The target is a bacterial BolA family transcriptional regulator with the sequence MNPAVSSQIEQILSQSLQATLVQVEDESHRHAGHRGRQDPLSQGGHFNVQVVSPQFAAKPLLQRHRLVYTALDKLMGREIHALSIHAHTPEEWQQRSERD

The starting design is a 77-residue minibinder with the sequence MKRIVMVLKESEDYAMVFYRDENGELNSIVMPVSDVRIDEETNEVEVDDPYMEFEIVKLPFNDEDSFGESEEELLAQ

Predicted starting complex, target first:
Amino acid sequence: MNPAVSSQIEQILSQSLQATLVQVEDESHRHAGHRGRQDPLSQGGHFNVQVVSPQFAAKPLLQRHRLVYTALDKLMGREIHALSIHAHTPEEWQQRSERD
Amino acid sequence: MKRIVMVLKESEDYAMVFYRDENGELNSIVMPVSDVRIDEETNEVEVDDPYMEFEIVKLPFNDEDSFGESEEELLAQ
């Protein structure tokens, strides 16, 4: 686990997308395969991000996920091997919480 | 198992894989193109991810950068 990478992801997404919430989980330590240690592209980690941003309003899912991917472009292939993306508007996020 | 609905090649090195999870919700994962195997004769798509398990699926060819459902079709579901 590398807190510096997780912090960089959070900072970039908060600034680039004006996100109201960013949650980053480094999941690299949860798999036991040999693939990550022997492949140069797999030196980075597997990160799961939840991003809540008003900039996602009226945007389809593909466009939202491209905004996230593009914001992290400099980290892809270095610090980030794979990126799982969950992108919500603040309204969508609030409605999910009210259902629980 | 998760069901892949679209693969979009974002760059020479990375693909965005859209899938429906066990609840039917649409999600994505961006991964190296080397982790995505596409048989161009059968259009079968397999994704190699150690964290998530994906079904091997047939996705229609759209163009050199895109397989599966279009964005419009995904939103309609």

The site spans an exposed strand of the target and the helices beside it. The binder's third strand pairs with that strand, S28 and V30 making backbone hydrogen bonds to target I85 and L83. Side chains from the binder's sheet cover target L61, L62, H65 and Y69, while its helix reaches target P60. Every structure and outcome here is computed, and none rests on a binding measurement. All changes are made in the binder, each time to the current lead, which is initially the starting design.

The first design combines N62G and L75D and is predicted to be neutral. Binder position 62 lies in a loop with no stable target contact. In the helix, D75 retains the leucine's contact with target P60 and adds a hydrogen bond to the backbone of target L61, without net benefit in this pairing.

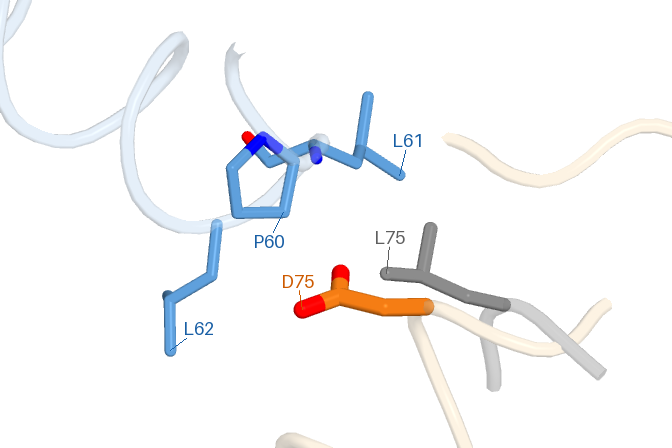
L75D beside target P60, L61 and L62, with the old side chain in gray, the new one in orange and target residues in blue. Throughout, dashed lines are the polar contacts of just the one model drawn; some don't hold up in repeat predictions, and the text doesn't count them.

The loop changes D35V and P50A leave the prediction essentially unchanged. Valine cannot keep the aspartate's hydrogen bond to target H81, but A50 gains a backbone hydrogen bond to target H31. Binder Y51 also moves from target E27 and H46 to H81, so the exchanges may balance.

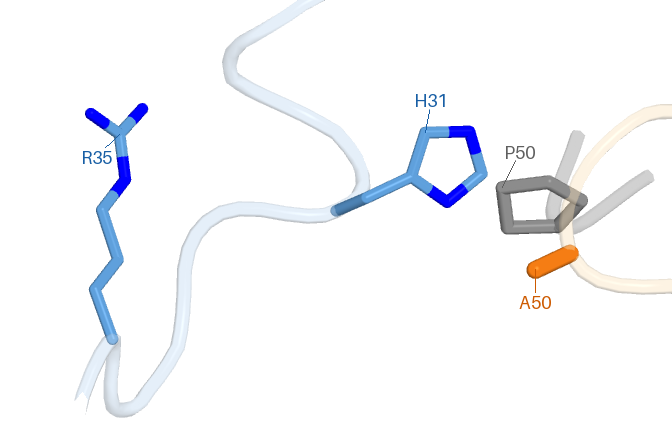
P50A with target H31 and R35.

With M16E and F18S on the second strand, the design scores level with the current lead. E16 still lies against target H65 and now hydrogen-bonds to it, whereas the small serine abandons target L61 and L62. Binder M6 comes to rest on target L62, perhaps compensating.

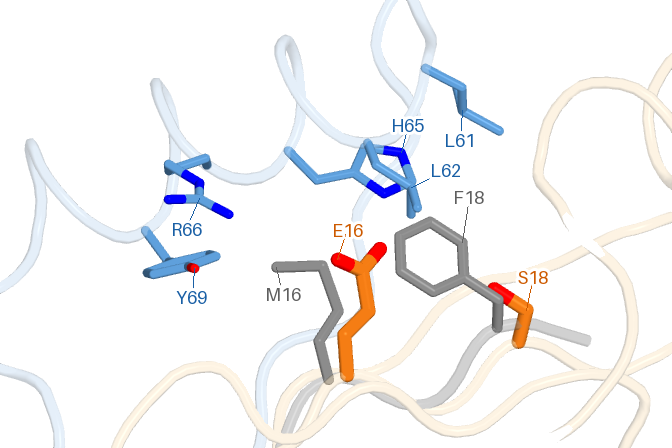
M16E and F18S with target L61, L62, H65, R66 and Y69.

F18M with L26A is also predicted to be neutral. Methionine, flexible and nonpolar, covers target L61 and L62 as phenylalanine does, while A26 on the third strand only grazes target L61.

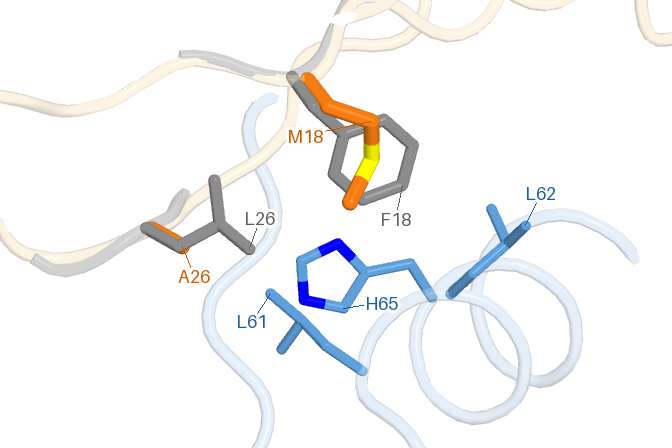
F18M and L26A with target L61, L62 and H65.

Neither a gain nor a loss is predicted for E10F with V30I. In its loop, F10 stays against target Y69 but gives up the salt bridge to target R66. The larger I30 preserves the strand pairing and additionally reaches target I85. None of the changes so far is retained.

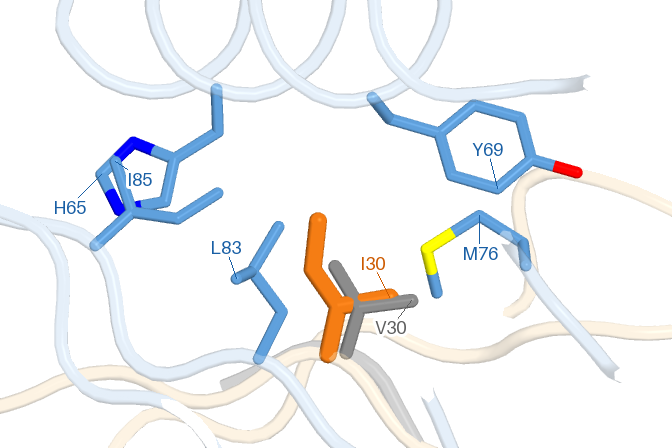
V30I with target H65, Y69, M76, L83 and I85.

Pairing L26M with L75D produces a predicted gain, and this design becomes the current lead. M26 rests on target L61 as leucine did, and binder N27 now packs against target H86. D75 again bonds to the backbone of target L61, a natural role for a carboxylate near the start of a helix. Since L75D was neutral alongside N62G, the methionine may contribute, but neither change is tested alone.

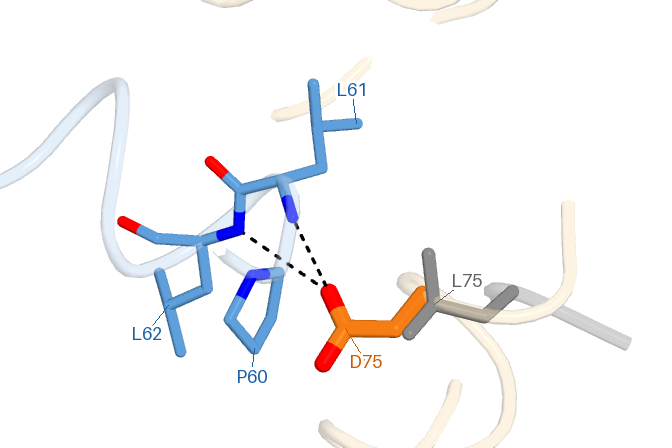
L75D with target P60, L61 and L62.

Y14R with S66H scores above the current lead and replaces it. On the second strand, the tyrosine lay against target M76 and G77 and bonded to the G77 backbone. Arginine instead lays its long chain along target Y69 and M76 and forms a salt bridge with target D73, while binder E10 gains a hydrogen bond to Y69. Binder loop position 66 has no lasting target contact before or after, making the arginine the likelier cause.

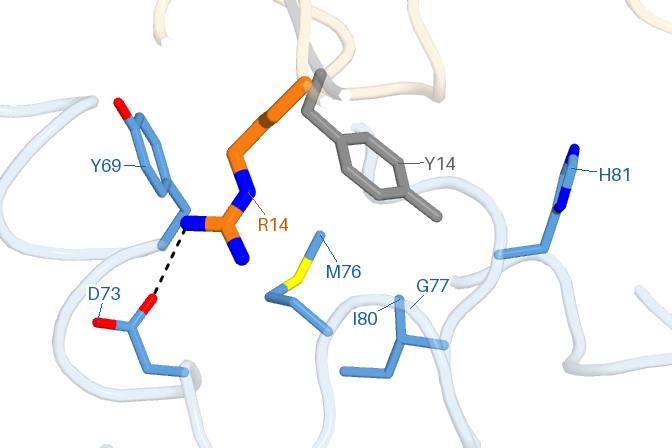
Y14R with target Y69, D73, M76, G77, I80 and H81.

I4P and E64P together are predicted to be beneficial, and both are carried forward. Neither position, in the first strand and a loop respectively, holds a stable contact with the target, and binder Y51 even loses a hydrogen bond. The contacts do not explain the result, although proline may help by restricting the binder's backbone.

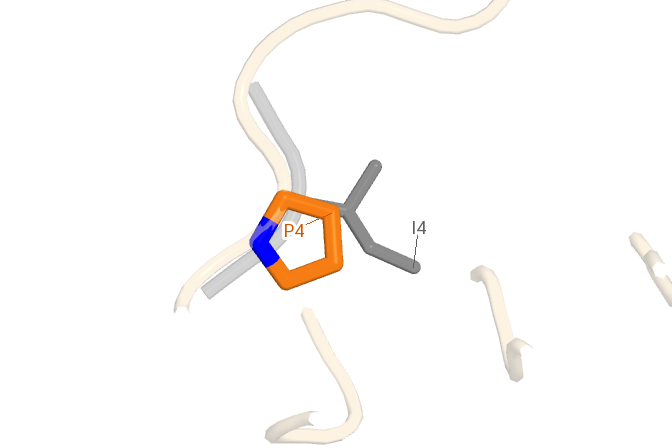
I4P, with no target residue close enough to be drawn.

F18L with V30G brings a large predicted loss. In the current lead, F18 spans target L61, L62 and H65, whereas leucine reaches only L62. Glycine maintains the strand pairing but removes the side chain that covered target Y69 and M76, and binder E10 and R14 also leave Y69. Thinner packing on both patches plausibly outweighs the new polar contacts.

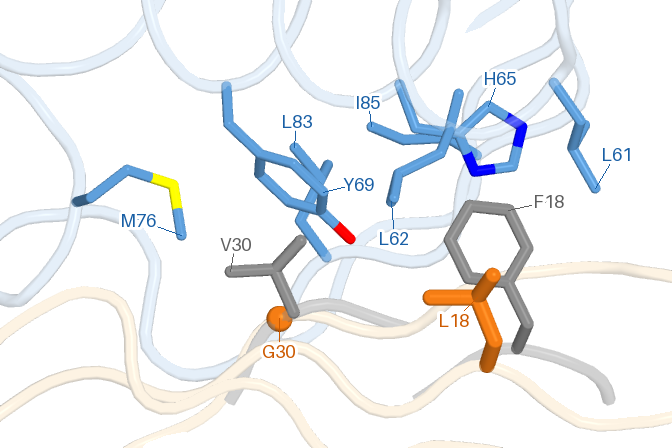
V30G and F18L with target L61, L62, H65, Y69, M76 and L83.

The design carrying E10M and D75P scores far below the current lead. M10 still touches target Y69 but loses the hydrogen bond to it and the salt bridge to target R66. P75 releases target P60 and L61, and binder R14 detaches from target Y69, D73 and M76. Because E10F was tolerated earlier, the missing charge at position 10 may not be the main cause.

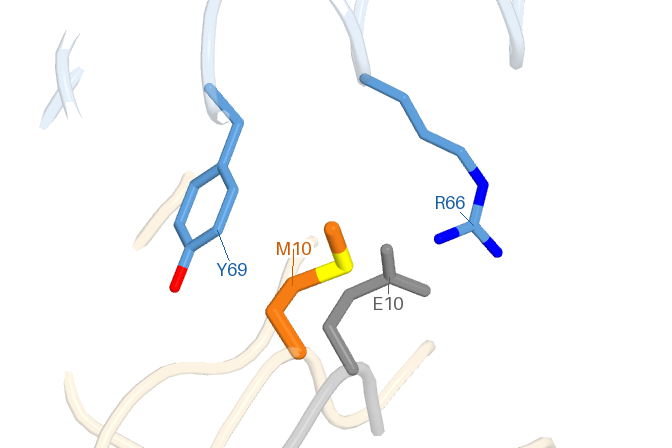
E10M with target R66 and Y69.

F18Y with D49S is predicted to be deleterious. The tyrosine hydrogen-bonds to target H65 but no longer covers target L61, and the loop serine drops the aspartate's hydrogen bond to target H46. Binder Y19 also loses its bond to target S84. Either change could be responsible.

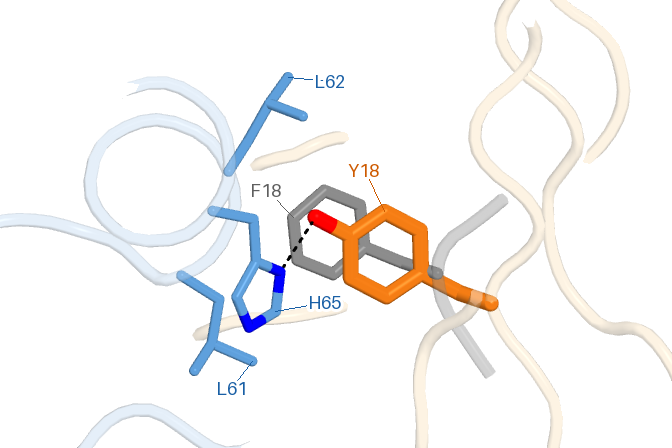
F18Y with target L61, L62 and H65.

A large loss is predicted for F18I with E71Y. Isoleucine retains only target L61 of the phenylalanine's partners. In the helix, Y71 contacts target L62 as glutamate did, but binder M26 and D75 lose their respective packing and hydrogen bond at target L61, suggesting a disturbed fit around this patch.

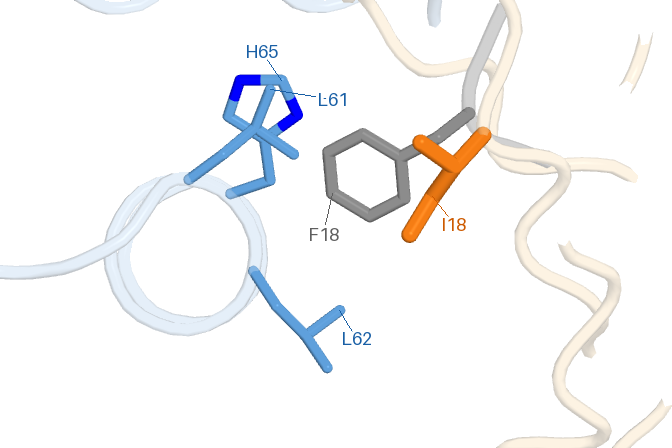
F18I with target L61, L62 and H65.

E10D with E53V scores far below the current lead. The shorter aspartate keeps the same interactions with target R66 and Y69, and binder loop position 53 has no persistent target contact in either form. The contacts leave this loss unexplained.

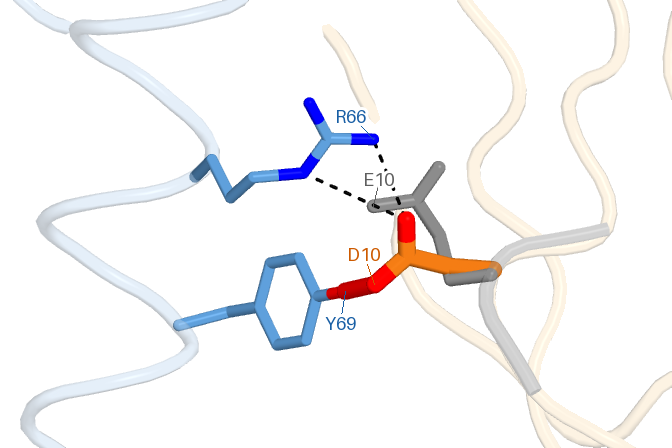
E10D with target R66 and Y69.

Combining V30I and P32Y on the third strand gives a predicted loss. I30 adds packing on target L83, and Y32 sits against target H81 as proline did. However, binder R14 loses target Y69 and D73, and binder D35 its bond to H81. As V30I was tolerated in an earlier background, the bulky tyrosine is the more likely source of the disruption.

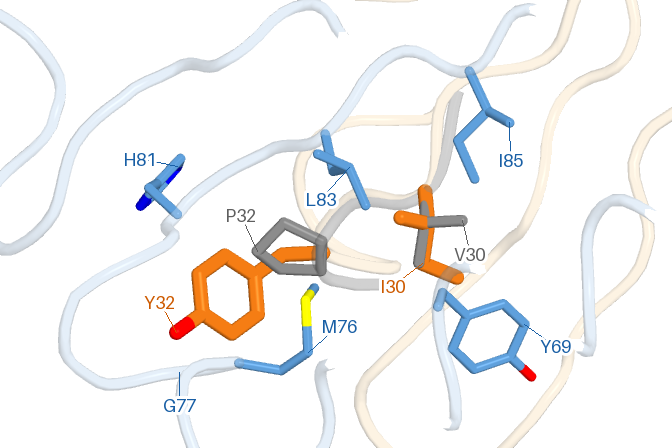
V30I and P32Y with target Y69, M76, G77, H81, L83 and I85.

F18I with E25D is predicted to be strongly deleterious. Isoleucine here covers target L61 and L62 but misses H65. On the third strand, aspartate appears too short to maintain the glutamate's salt bridge with target R96. The hydrogen bonds from binder Y19 and D75 also disappear.

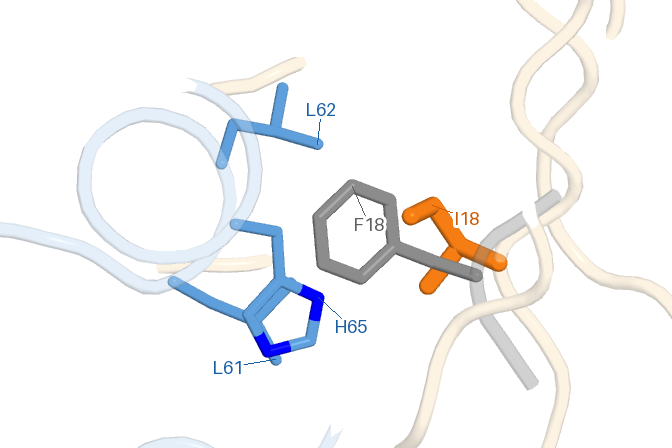
F18I with target L61, L62 and H65.

For D49N with E71W, the predicted loss is large. Asparagine, though similar in size to aspartate, loses the hydrogen bond to target H46. Tryptophan remains on target L62, but binder Y19 and D75 lose their bonds to target S84 and L61. As with E71Y, an aromatic ring may unsettle the placement of the binder's helix.

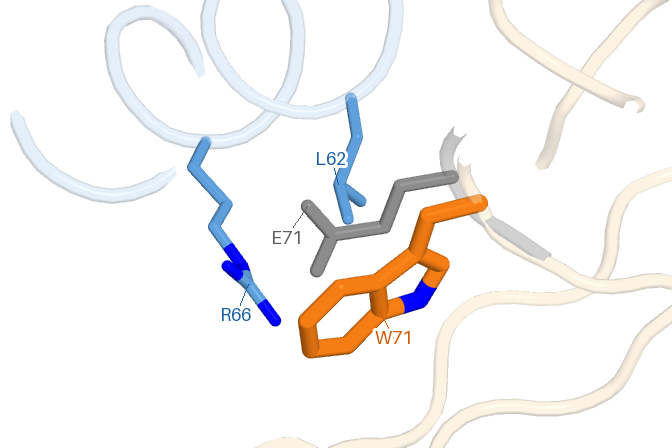
E71W with target L62 and R66.

N27M with D48Y scores about the same as the current lead, which is retained. M27 on the third strand keeps packing against target H86 without the asparagine's hydrogen bond, and loop position 48 stays without a stable target contact. Binder Y19 again loses target S84, so that bond alone is unlikely to explain the earlier losses.

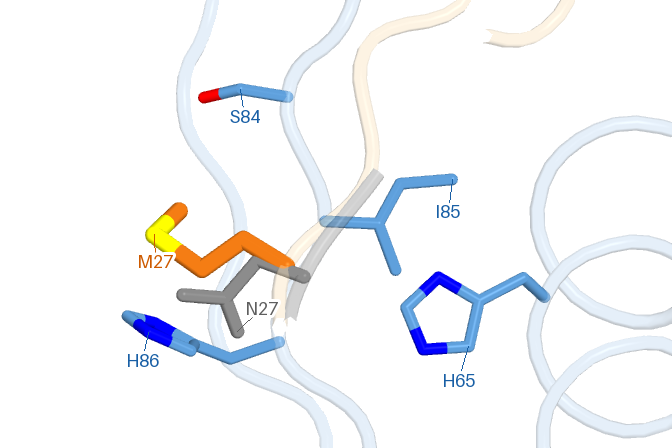
N27M with target H65, S84, I85 and H86.

The best design overall carries I4P, Y14R, L26M, E64P, S66H and L75D. It scores far above the starting design, and its interface is predicted with confidence. Its sequence is MKRPVMVLKESEDRAMVFYRDENGEMNSIVMPVSDVRIDEETNEVEVDDPYMEFEIVKLPFNDPDHFGESEEELDAQ

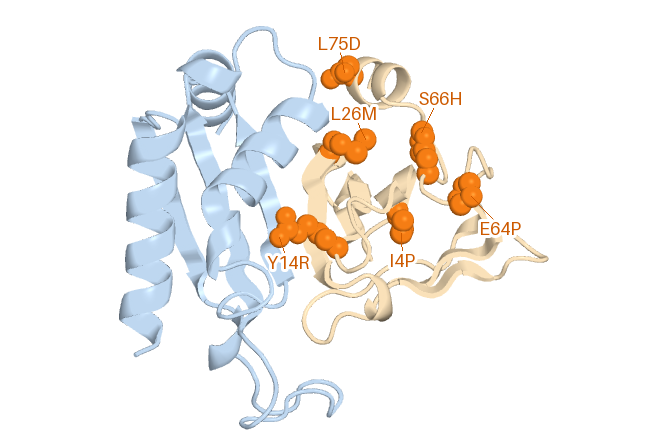
The whole final complex, with the target in pale blue, the binder in pale orange and the side chains that differ from the start as orange spheres.

For this target, the predictions favor a binder strand that pairs with target L83 and I85 through positions 28 and 30, backed by nonpolar packing. Binder F18 and M26 cover the patch formed by target L61, L62 and H65, and V30 covers target Y69 and M76. Around this core, the favored design places arginine at 14 for target D73, glutamates at 10 and 25 for target R66 and R96, and aspartates at 49 and 75 for target H46 and the L61 backbone. Prolines at 4 and 64 are favored together, away from the interface.

Position 27 tolerates methionine, and position 18 accepts serine or methionine in the starting background, but leucine, isoleucine and tyrosine at 18 all accompany losses in the improved design. The predictions also discourage glycine at 30, aromatic residues at 32 or 71, proline at 75, shortening the glutamates at 10 or 25, and removing the charge at 49. Since changes are made in pairs, each of these preferences remains an inference.